The target is phosphoglycerate mutase from Aeromicrobium.

Target sequence: MIGWLRHGESTWNAAGRLQFGDRTPPLTRVGRAQARAAAEALRGAPYRVLLTSPAVRAVQTAEIVSSALGLTPVLDARLVERGRQETVDEVRIRILAVLRAHGDDLLLVTHGDTIAIAVELLTGRPCPVPGNADLISTAPTGLNGGAASLDLPC

Starting minibinder sequence: SERLLKELLQLIKELKAKGGSDHSVQFFVDQLEHAKKHGSSDDQVEILIQVIKASIEEVEEENAAAN

A model of the two together, with the target as the first chain:
Amino acid sequence: MIGWLRHGESTWNAAGRLQFGDRTPPLTRVGRAQARAAAEALRGAPYRVLLTSPAVRAVQTAEIVSSALGLTPVLDARLVERGRQETVDEVRIRILAVLRAHGDDLLLVTHGDTIAIAVELLTGRPCPVPGNADLISTAPTGLNGGAASLDLPC
Amino acid sequence: SERLLKELLQLIKELKAKGGSDHSVQFFVDQLEHAKKHGSSDDQVEILIQVIKASIEEVEEENAAAN
């Protein structure tokens, strides 16, 4: 199982600003509350590894959810949001590299476009950009099998 | 660099002194130890410094609201 958690609301989300790969906007008070609610929903889930984008908003979200999982987050630059000049295929490549390196039972704290691209890659179906602190689960990766049938919110 | 790791350590002490939760303090301790053991880049340590500063601000806001 792979869990995909979008970071909580940031100051730029609240202002309607696009963040792309900018790492600096922190969580708002609402964003921290969203992350705490996600932590309660995740409590005791059998994830083996917690990875996070190095963006401040993602690391803050990962810190908050880590208390519920008993895992220490590991920062991974391949989990950043889609860059302004980055193609969908380039995002797919770095995400597949993460999945190959770590295997299954991962929780990945990352960004909206990255999640939408990753979930479509794995399921073969379009995925709407998730809301802040939304969790999407995908089936264990059979890296040879491609998309899997899942009960997804998108 | 050693300068950034010392800054992170000082901020961990500040977080604890201001009443940061045991979990939050332990999170940054674990990140500092990982960075020392594996030679994390200055960029990664600077991110952690930004994150802990945000945590200290949150604790300060909570302390002010309680008073």

All structures and binding effects described here come from computation, not from measurement.

Round 1 changes the binder's serine 24 to asparagine. The variant is predicted to bind the target less well than the parent sequence, which at this point is the starting design. Ser24, in the binder's second helix, hydrogen bonds to Glu63 on a target helix, and Asn24 does the same. The binder even adds a hydrogen bond from His23 to target Glu63 and a contact from Ile47 to target Leu75, so the contacts do not explain the decline. Serine is retained.

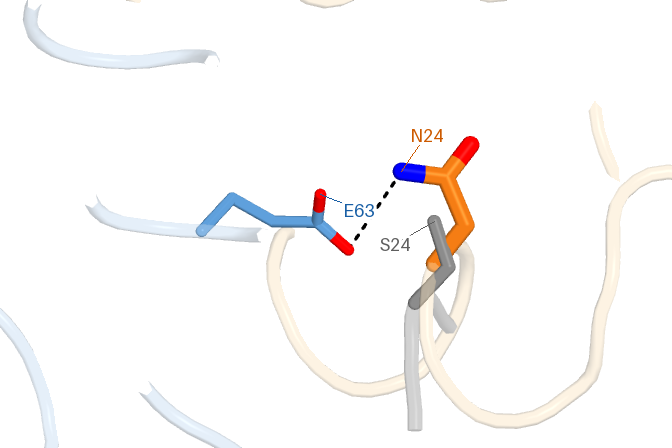
Serine 24 to asparagine beside target Glu63, with the old side chain in gray, the new one in orange and target residues in blue. Here and below, any dashes link polar atoms that lie close in one sampled model; the description keeps to bonds found in a majority of the models.

Round 2 changes phenylalanine 27 to methionine. Taken alone, this variant is expected to bind much less tightly than the parent sequence. The ring of Phe27, also in the second helix, lies against target Val59, Glu63 and Pro73. Met27 reaches Glu63 and Pro73 but not Val59. Binder His23 also loses its hydrogen bond to the backbone of target Glu63, although binder Asp30 gains one to target Thr72. A flexible chain probably fills this space less well than a broad, rigid ring, and Phe27 stays.

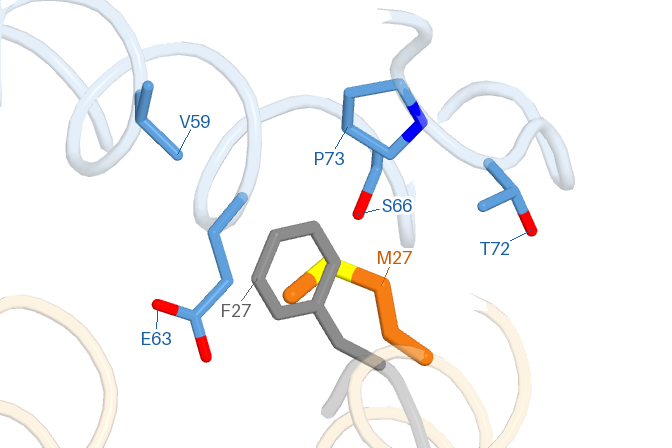
Phenylalanine 27 to methionine, with target Val59, Glu63, Ser66, Thr72 and Pro73.

In round 3, when aspartate 43 is changed to asparagine, binding is predicted to weaken. Asp43, in the binder's third helix, only grazes Arg23 in a target loop, and Asn43 makes no lasting contact with the target. Removing a negative charge near an arginine may cost some attraction, but so slight a contact is thin evidence. The change is not carried forward.

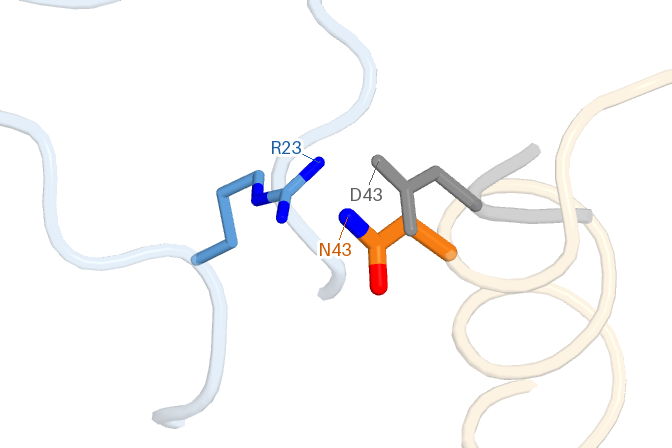
Aspartate 43 to asparagine, with target Arg23.

Round 4 combines serine 24 to alanine, phenylalanine 27 to methionine and glutamate 46 to lysine. With these changes, the modelled binder appears to bind far less tightly, and it cannot be placed reliably on the target. Alanine lacks the hydroxyl that Ser24 offers to target Glu63, while binder Glu46 has no stable target contact to lose. Met27 is costly by itself in round 2 and may account for much of the loss, but the effects of the other changes are unresolved. None is kept.

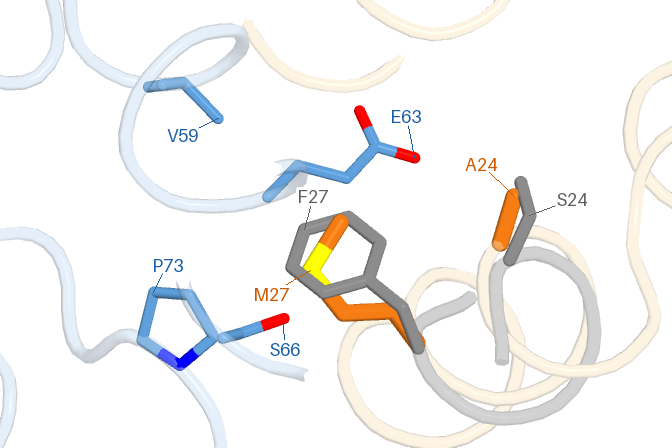
Phenylalanine 27 to methionine and serine 24 to alanine, with target Val59, Glu63, Ser66 and Pro73.

Round 5 changes aspartate 30 to glutamate, glutamine 31 to threonine and alanine 54 to glycine. Against the parent sequence, predicted binding is much weaker, with no dependable bound arrangement. In the parent, Gln31 hydrogen bonds to the backbone of target Pro73, while Asp30 and Ala54 only brush target Thr72 and Gln60, respectively. Threonine may be too short to replace that bond, and glycine tends to destabilize helices, but no single change can be blamed. All are discarded.

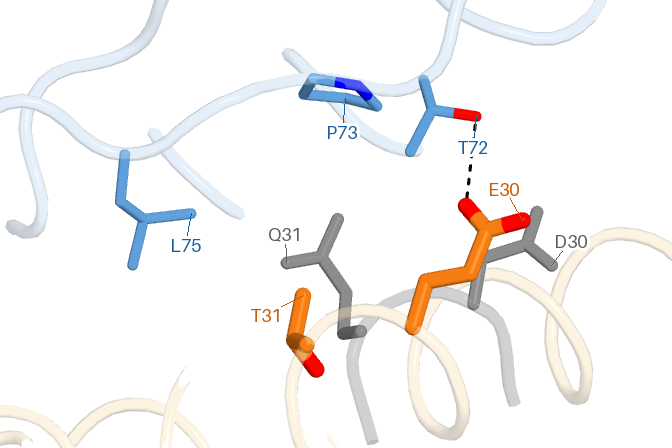
Glutamine 31 to threonine and aspartate 30 to glutamate, with target Thr72, Pro73 and Leu75.

Round 6 changes isoleucine 47 to leucine. The variant shows much poorer computed binding. Ile47, in the third helix, rests against the target's loop residues Arg23 and Pro54, and Leu47 touches the same partners, so the contacts leave the loss unexplained. These side chains differ in where they branch, which suggests that shape matters here as well as hydrophobicity. Ile47 remains.

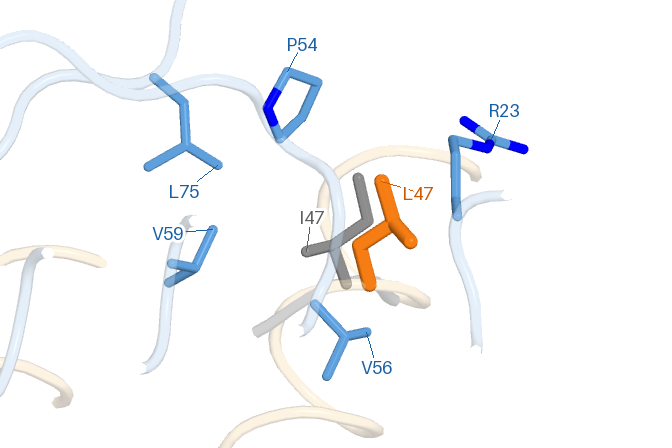
Isoleucine 47 to leucine, with target Arg23, Pro54, Val56, Val59 and Leu75.

Round 7 introduces histidine 23 to glutamate, aspartate 30 to serine and glutamine 31 to glutamate. This variant probably binds far worse, according to a prediction that finds no reliable placement for it. In the parent, binder His23 hydrogen bonds to target Ser66 and the backbone of Glu63, and lies against Ser66 and Ser67. A charged glutamate cannot donate a hydrogen bond to a backbone carbonyl, a plausible drawback at both 23 and 31, and Glu23 would bring negative charge near target Glu63. Ser30 replaces only a marginal contact with target Thr72. The contributions cannot be separated, and the set is dropped.

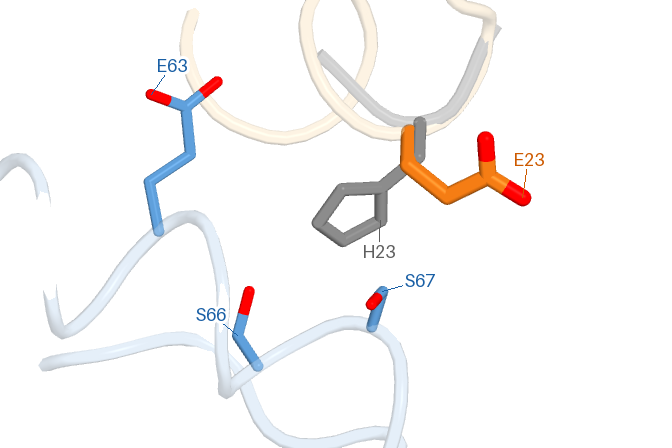
Histidine 23 to glutamate, with the variant laid onto the parent's pose beside target Glu63, Ser66 and Ser67.

Round 8 changes histidine 23 to lysine. On its own, this change is predicted to leave the binder much less tightly bound. Lys23 loses the histidine's hydrogen bonds and close packing, keeping only a glancing contact with target Ser67. A new salt bridge between binder Asp43 and target Arg23 does not compensate. The compact, polar ring appears to fit this stretch of target helix in a way that a long, flexible chain does not. His23 is retained.

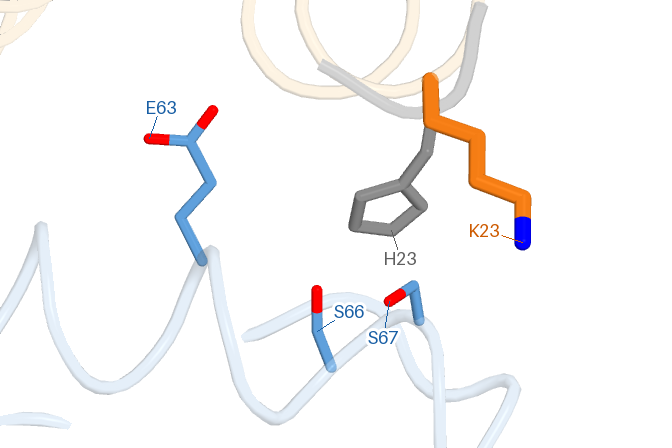
Histidine 23 to lysine, with target Glu63, Ser66 and Ser67.

In round 9, if glutamate 58 is changed to methionine, binding is expected to weaken. Glu58, in the third helix, both lies along Arg32 of a target helix and forms a salt bridge with it. Met58 preserves the packing but has no charge to pair. Although binder Asp43 again gains a salt bridge to target Arg23, the result suggests that packing alone is insufficient at position 58. The parent sequence is unchanged.

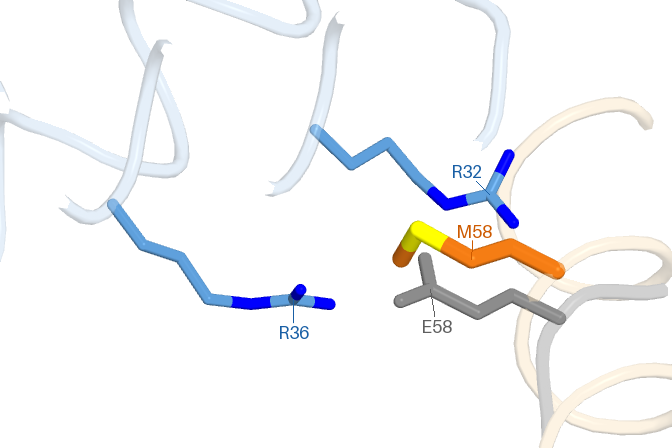
Glutamate 58 to methionine, with target Arg32 and Arg36.

Round 10 changes glutamate 58 to lysine. With this change, the binder appears in the model to bind less tightly. Lys58 still lies along target Arg32, but now places a positive charge next to it. Elsewhere, binder Asp30 gains a hydrogen bond to target Thr72, and binder Ile47 shifts from target Pro54 to Val56. The neutral and positive replacements both forfeit the salt bridge, which is the simplest explanation for their shared outcome. Glu58 stays.

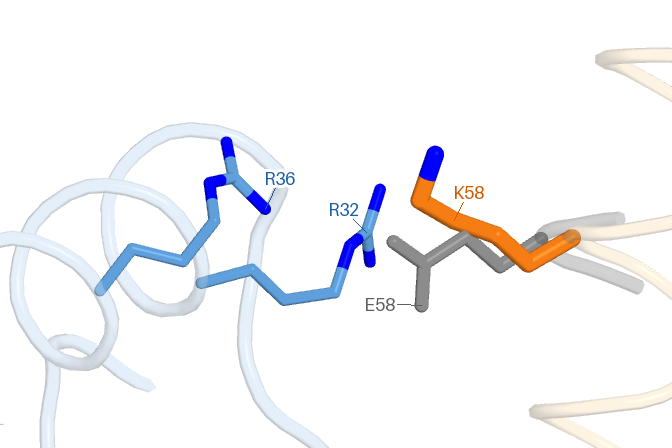
Glutamate 58 to lysine, with target Arg32 and Arg36.

Round 11 combines phenylalanine 27 to aspartate, aspartate 43 to lysine and valine 51 to alanine. Relative to the parent sequence, computed binding is far weaker, and the binder's position on the target becomes uncertain. Asp27 would put a small acid where the ring meets target Val59, Glu63 and Pro73, and Lys43 would put a positive charge near target Arg23. Ala51 shortens a third-helix side chain that contacts target Val56 and Val59. Any of these could contribute, and none is adopted.

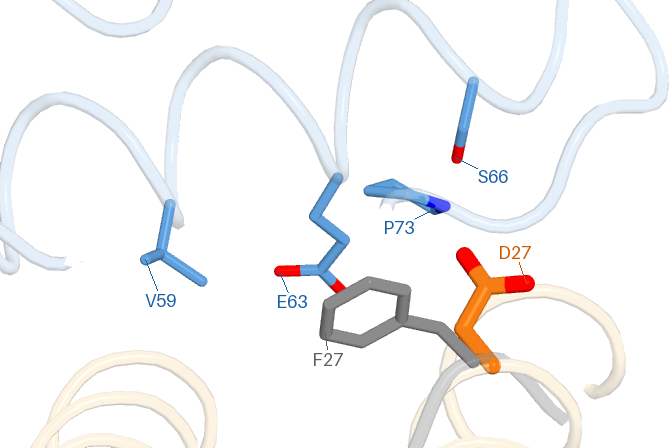
Phenylalanine 27 to aspartate, with the variant laid onto the parent's pose beside target Val59, Glu63, Ser66 and Pro73.

Round 12 changes isoleucine 47 to asparagine. The variant shows markedly poorer predicted binding. Asn47 stays against target Pro54 and adds a hydrogen bond to its backbone, but loses the packing with target Arg23. The new bond evidently does not repay the loss of the nonpolar side chain. Since leucine also fares badly, the preference seems to be for the particular shape of isoleucine, which is kept.

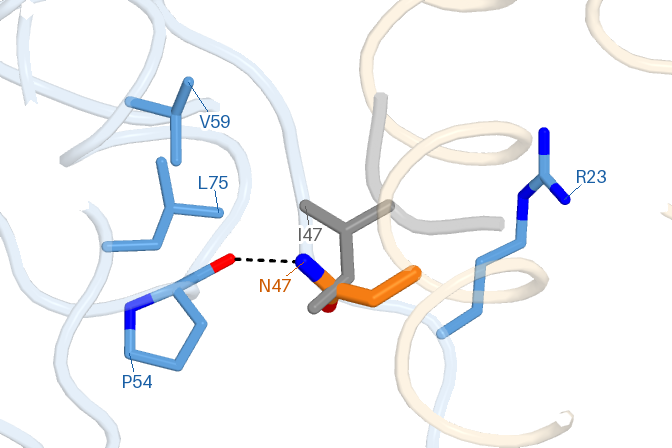
Isoleucine 47 to asparagine, with target Arg23, Pro54, Val59 and Leu75.

Round 13 changes glutamine 31 to methionine. The prediction is that this variant binds worse than the parent sequence. Gln31 reaches from the second helix to hydrogen bond with the backbone of Pro73, in a target loop. Met31 is similar in length but lacks the amide, and only skims target Thr72, Pro73 and Leu75. Loose nonpolar contact seems a poor exchange for a directed hydrogen bond, and Gln31 remains.

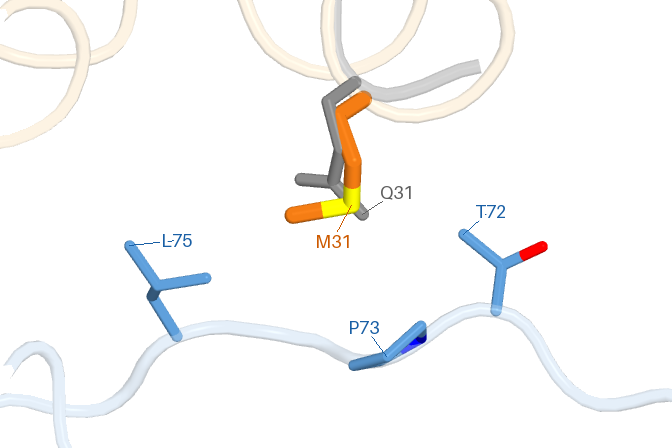
Glutamine 31 to methionine, with target Thr72, Pro73 and Leu75.

Round 14 changes histidine 23 to tyrosine, isoleucine 47 to methionine and serine 55 to glycine. Taken together, these changes are expected to make binding much weaker, and no trustworthy complex emerges. Ser55 has only a faint contact with target Glu63, though glycine could loosen the binder's third helix. The other changes remove His23 from the target's serines and Ile47 from target Arg23 and Pro54. Both positions are sensitive in single changes, but their shares here are unknown. The variant is set aside.

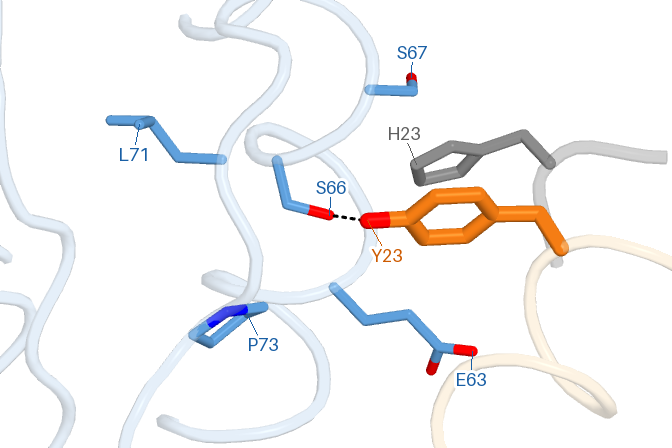
Histidine 23 to tyrosine, with target Glu63, Ser66, Ser67, Leu71 and Pro73.

In round 15, when alanine 54 is changed to leucine, binding is predicted to improve. Binder Ala54, in the third helix, scarcely reaches target Gln60, whereas Leu54 settles against Pro26 in a target loop. Binder Asp30 also gains a hydrogen bond to target Thr72, and binder Ile47 moves from target Pro54 to Val56. Those shifts also accompany the weaker variant of round 10, so the new nonpolar contact with the proline ring is the likelier source of the gain. This variant becomes the parent sequence.

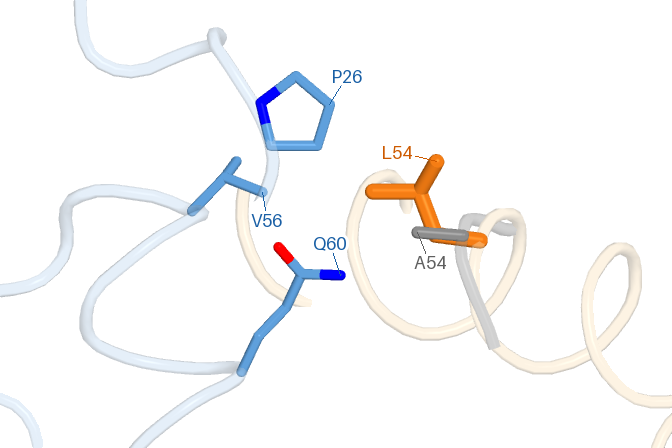
Alanine 54 to leucine, with target Pro26, Val56 and Gln60.

Round 16 changes valine 51 to phenylalanine. With this change, the binder is modelled as binding far less tightly than the new parent. Val51 sits against target Val56 and Val59, while Phe51 leaves Val56 and spreads across Val59, Gln60 and Glu63. Binder His23 loses its hydrogen bond and packing with target Ser66, and binder Ser24 loses its bond to target Glu63. New hydrogen bonds from His23 to target Glu63 and from binder Gln50 to the backbone of target Thr24 do not offset this, nor does the return of Ile47 to target Pro54. The ring is probably too bulky and disturbs the seating of the second helix. Val51 is retained.

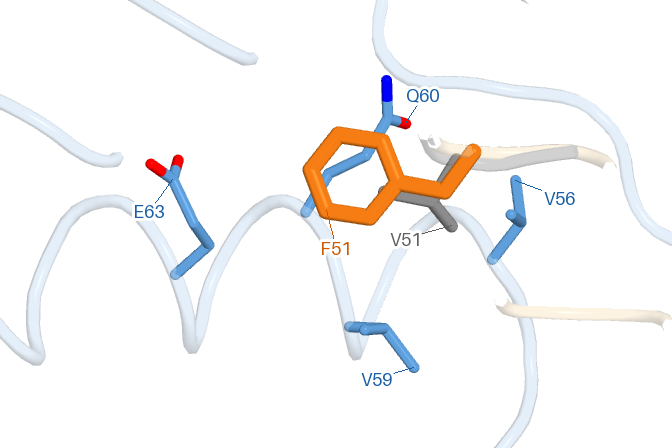
Valine 51 to phenylalanine, with target Val56, Val59, Gln60 and Glu63.

Round 17 combines histidine 34 to tyrosine, aspartate 43 to serine and serine 55 to lysine. Compared with the parent sequence, predicted binding is stronger. In the second helix, Tyr34 lies against Val74 of a target strand, which His34 only grazes. Lys55 turns a marginal contact with target Glu63 into a salt bridge. Ser43, however, gives up the salt bridge that Asp43 makes with target Arg23 in this parent, and keeps only a light contact. The added packing and charge pairing plausibly outweigh that loss, although no change can be credited individually. All three are carried forward.

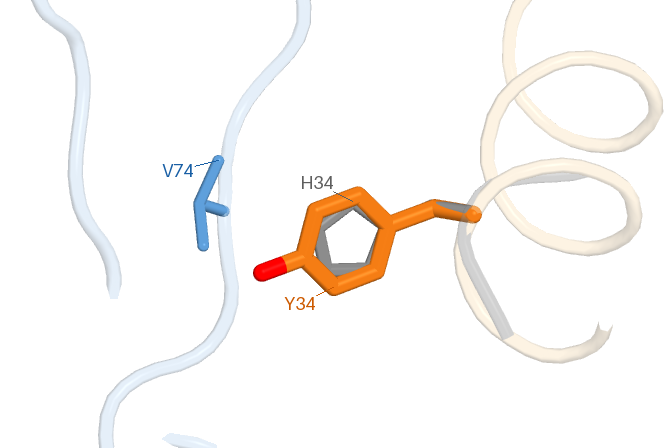
Histidine 34 to tyrosine, with target Val74.

The round 17 variant is the best design overall, with a confidently modelled interface and far better predicted binding than the start. It carries histidine 34 to tyrosine, aspartate 43 to serine, alanine 54 to leucine and serine 55 to lysine.

Final sequence: SERLLKELLQLIKELKAKGGSDHSVQFFVDQLEYAKKHGSSDSQVEILIQVIKLKIEEVEEENAAAN

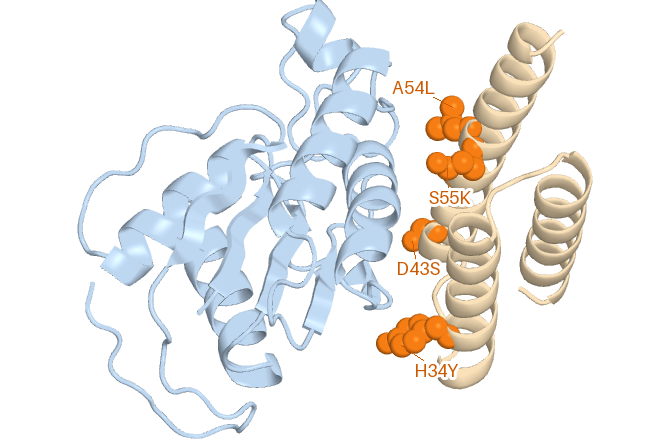
The whole final complex, with the target in pale blue, the binder in pale orange and the side chains that differ from the start as orange spheres.

Against this target, the predictions favor an interface carried by the binder's second and third helices. On the second, they favor histidine at 23 for target Glu63, Ser66 and Ser67, a small hydroxyl at 24 for Glu63, an aromatic ring at 27 against Glu63 and Pro73, and a glutamine amide at 31 for the Pro73 backbone. Binder Asp30 and Tyr34 extend this face to target Thr72 and Val74, though neither is tested alone.

On the third helix, they favor nonpolar side chains of the proper size and shape: isoleucine at 47 against target Arg23 and Val56, a compact valine at 51 against Val56, Val59 and Gln60, and leucine at 54 to reach Pro26. Binder Gln44 and Gln50, never varied, add contacts with target Leu75 and Val56. An acid at 58 suits target Arg32, and lysine at 55 complements target Glu63, although its support comes only from a combined change. An acid at 43 appears dispensable in that same combination.

The predictions argue against replacing the rings at 23 and 27 with flexible chains, removing the amide at 31 or the negative charge at 58, and crowding position 51. They also disfavor seemingly conservative swaps such as asparagine at 24 or 43 and leucine at 47. The predicted gains come from variants that build on marginal contacts while leaving the central side chains in place.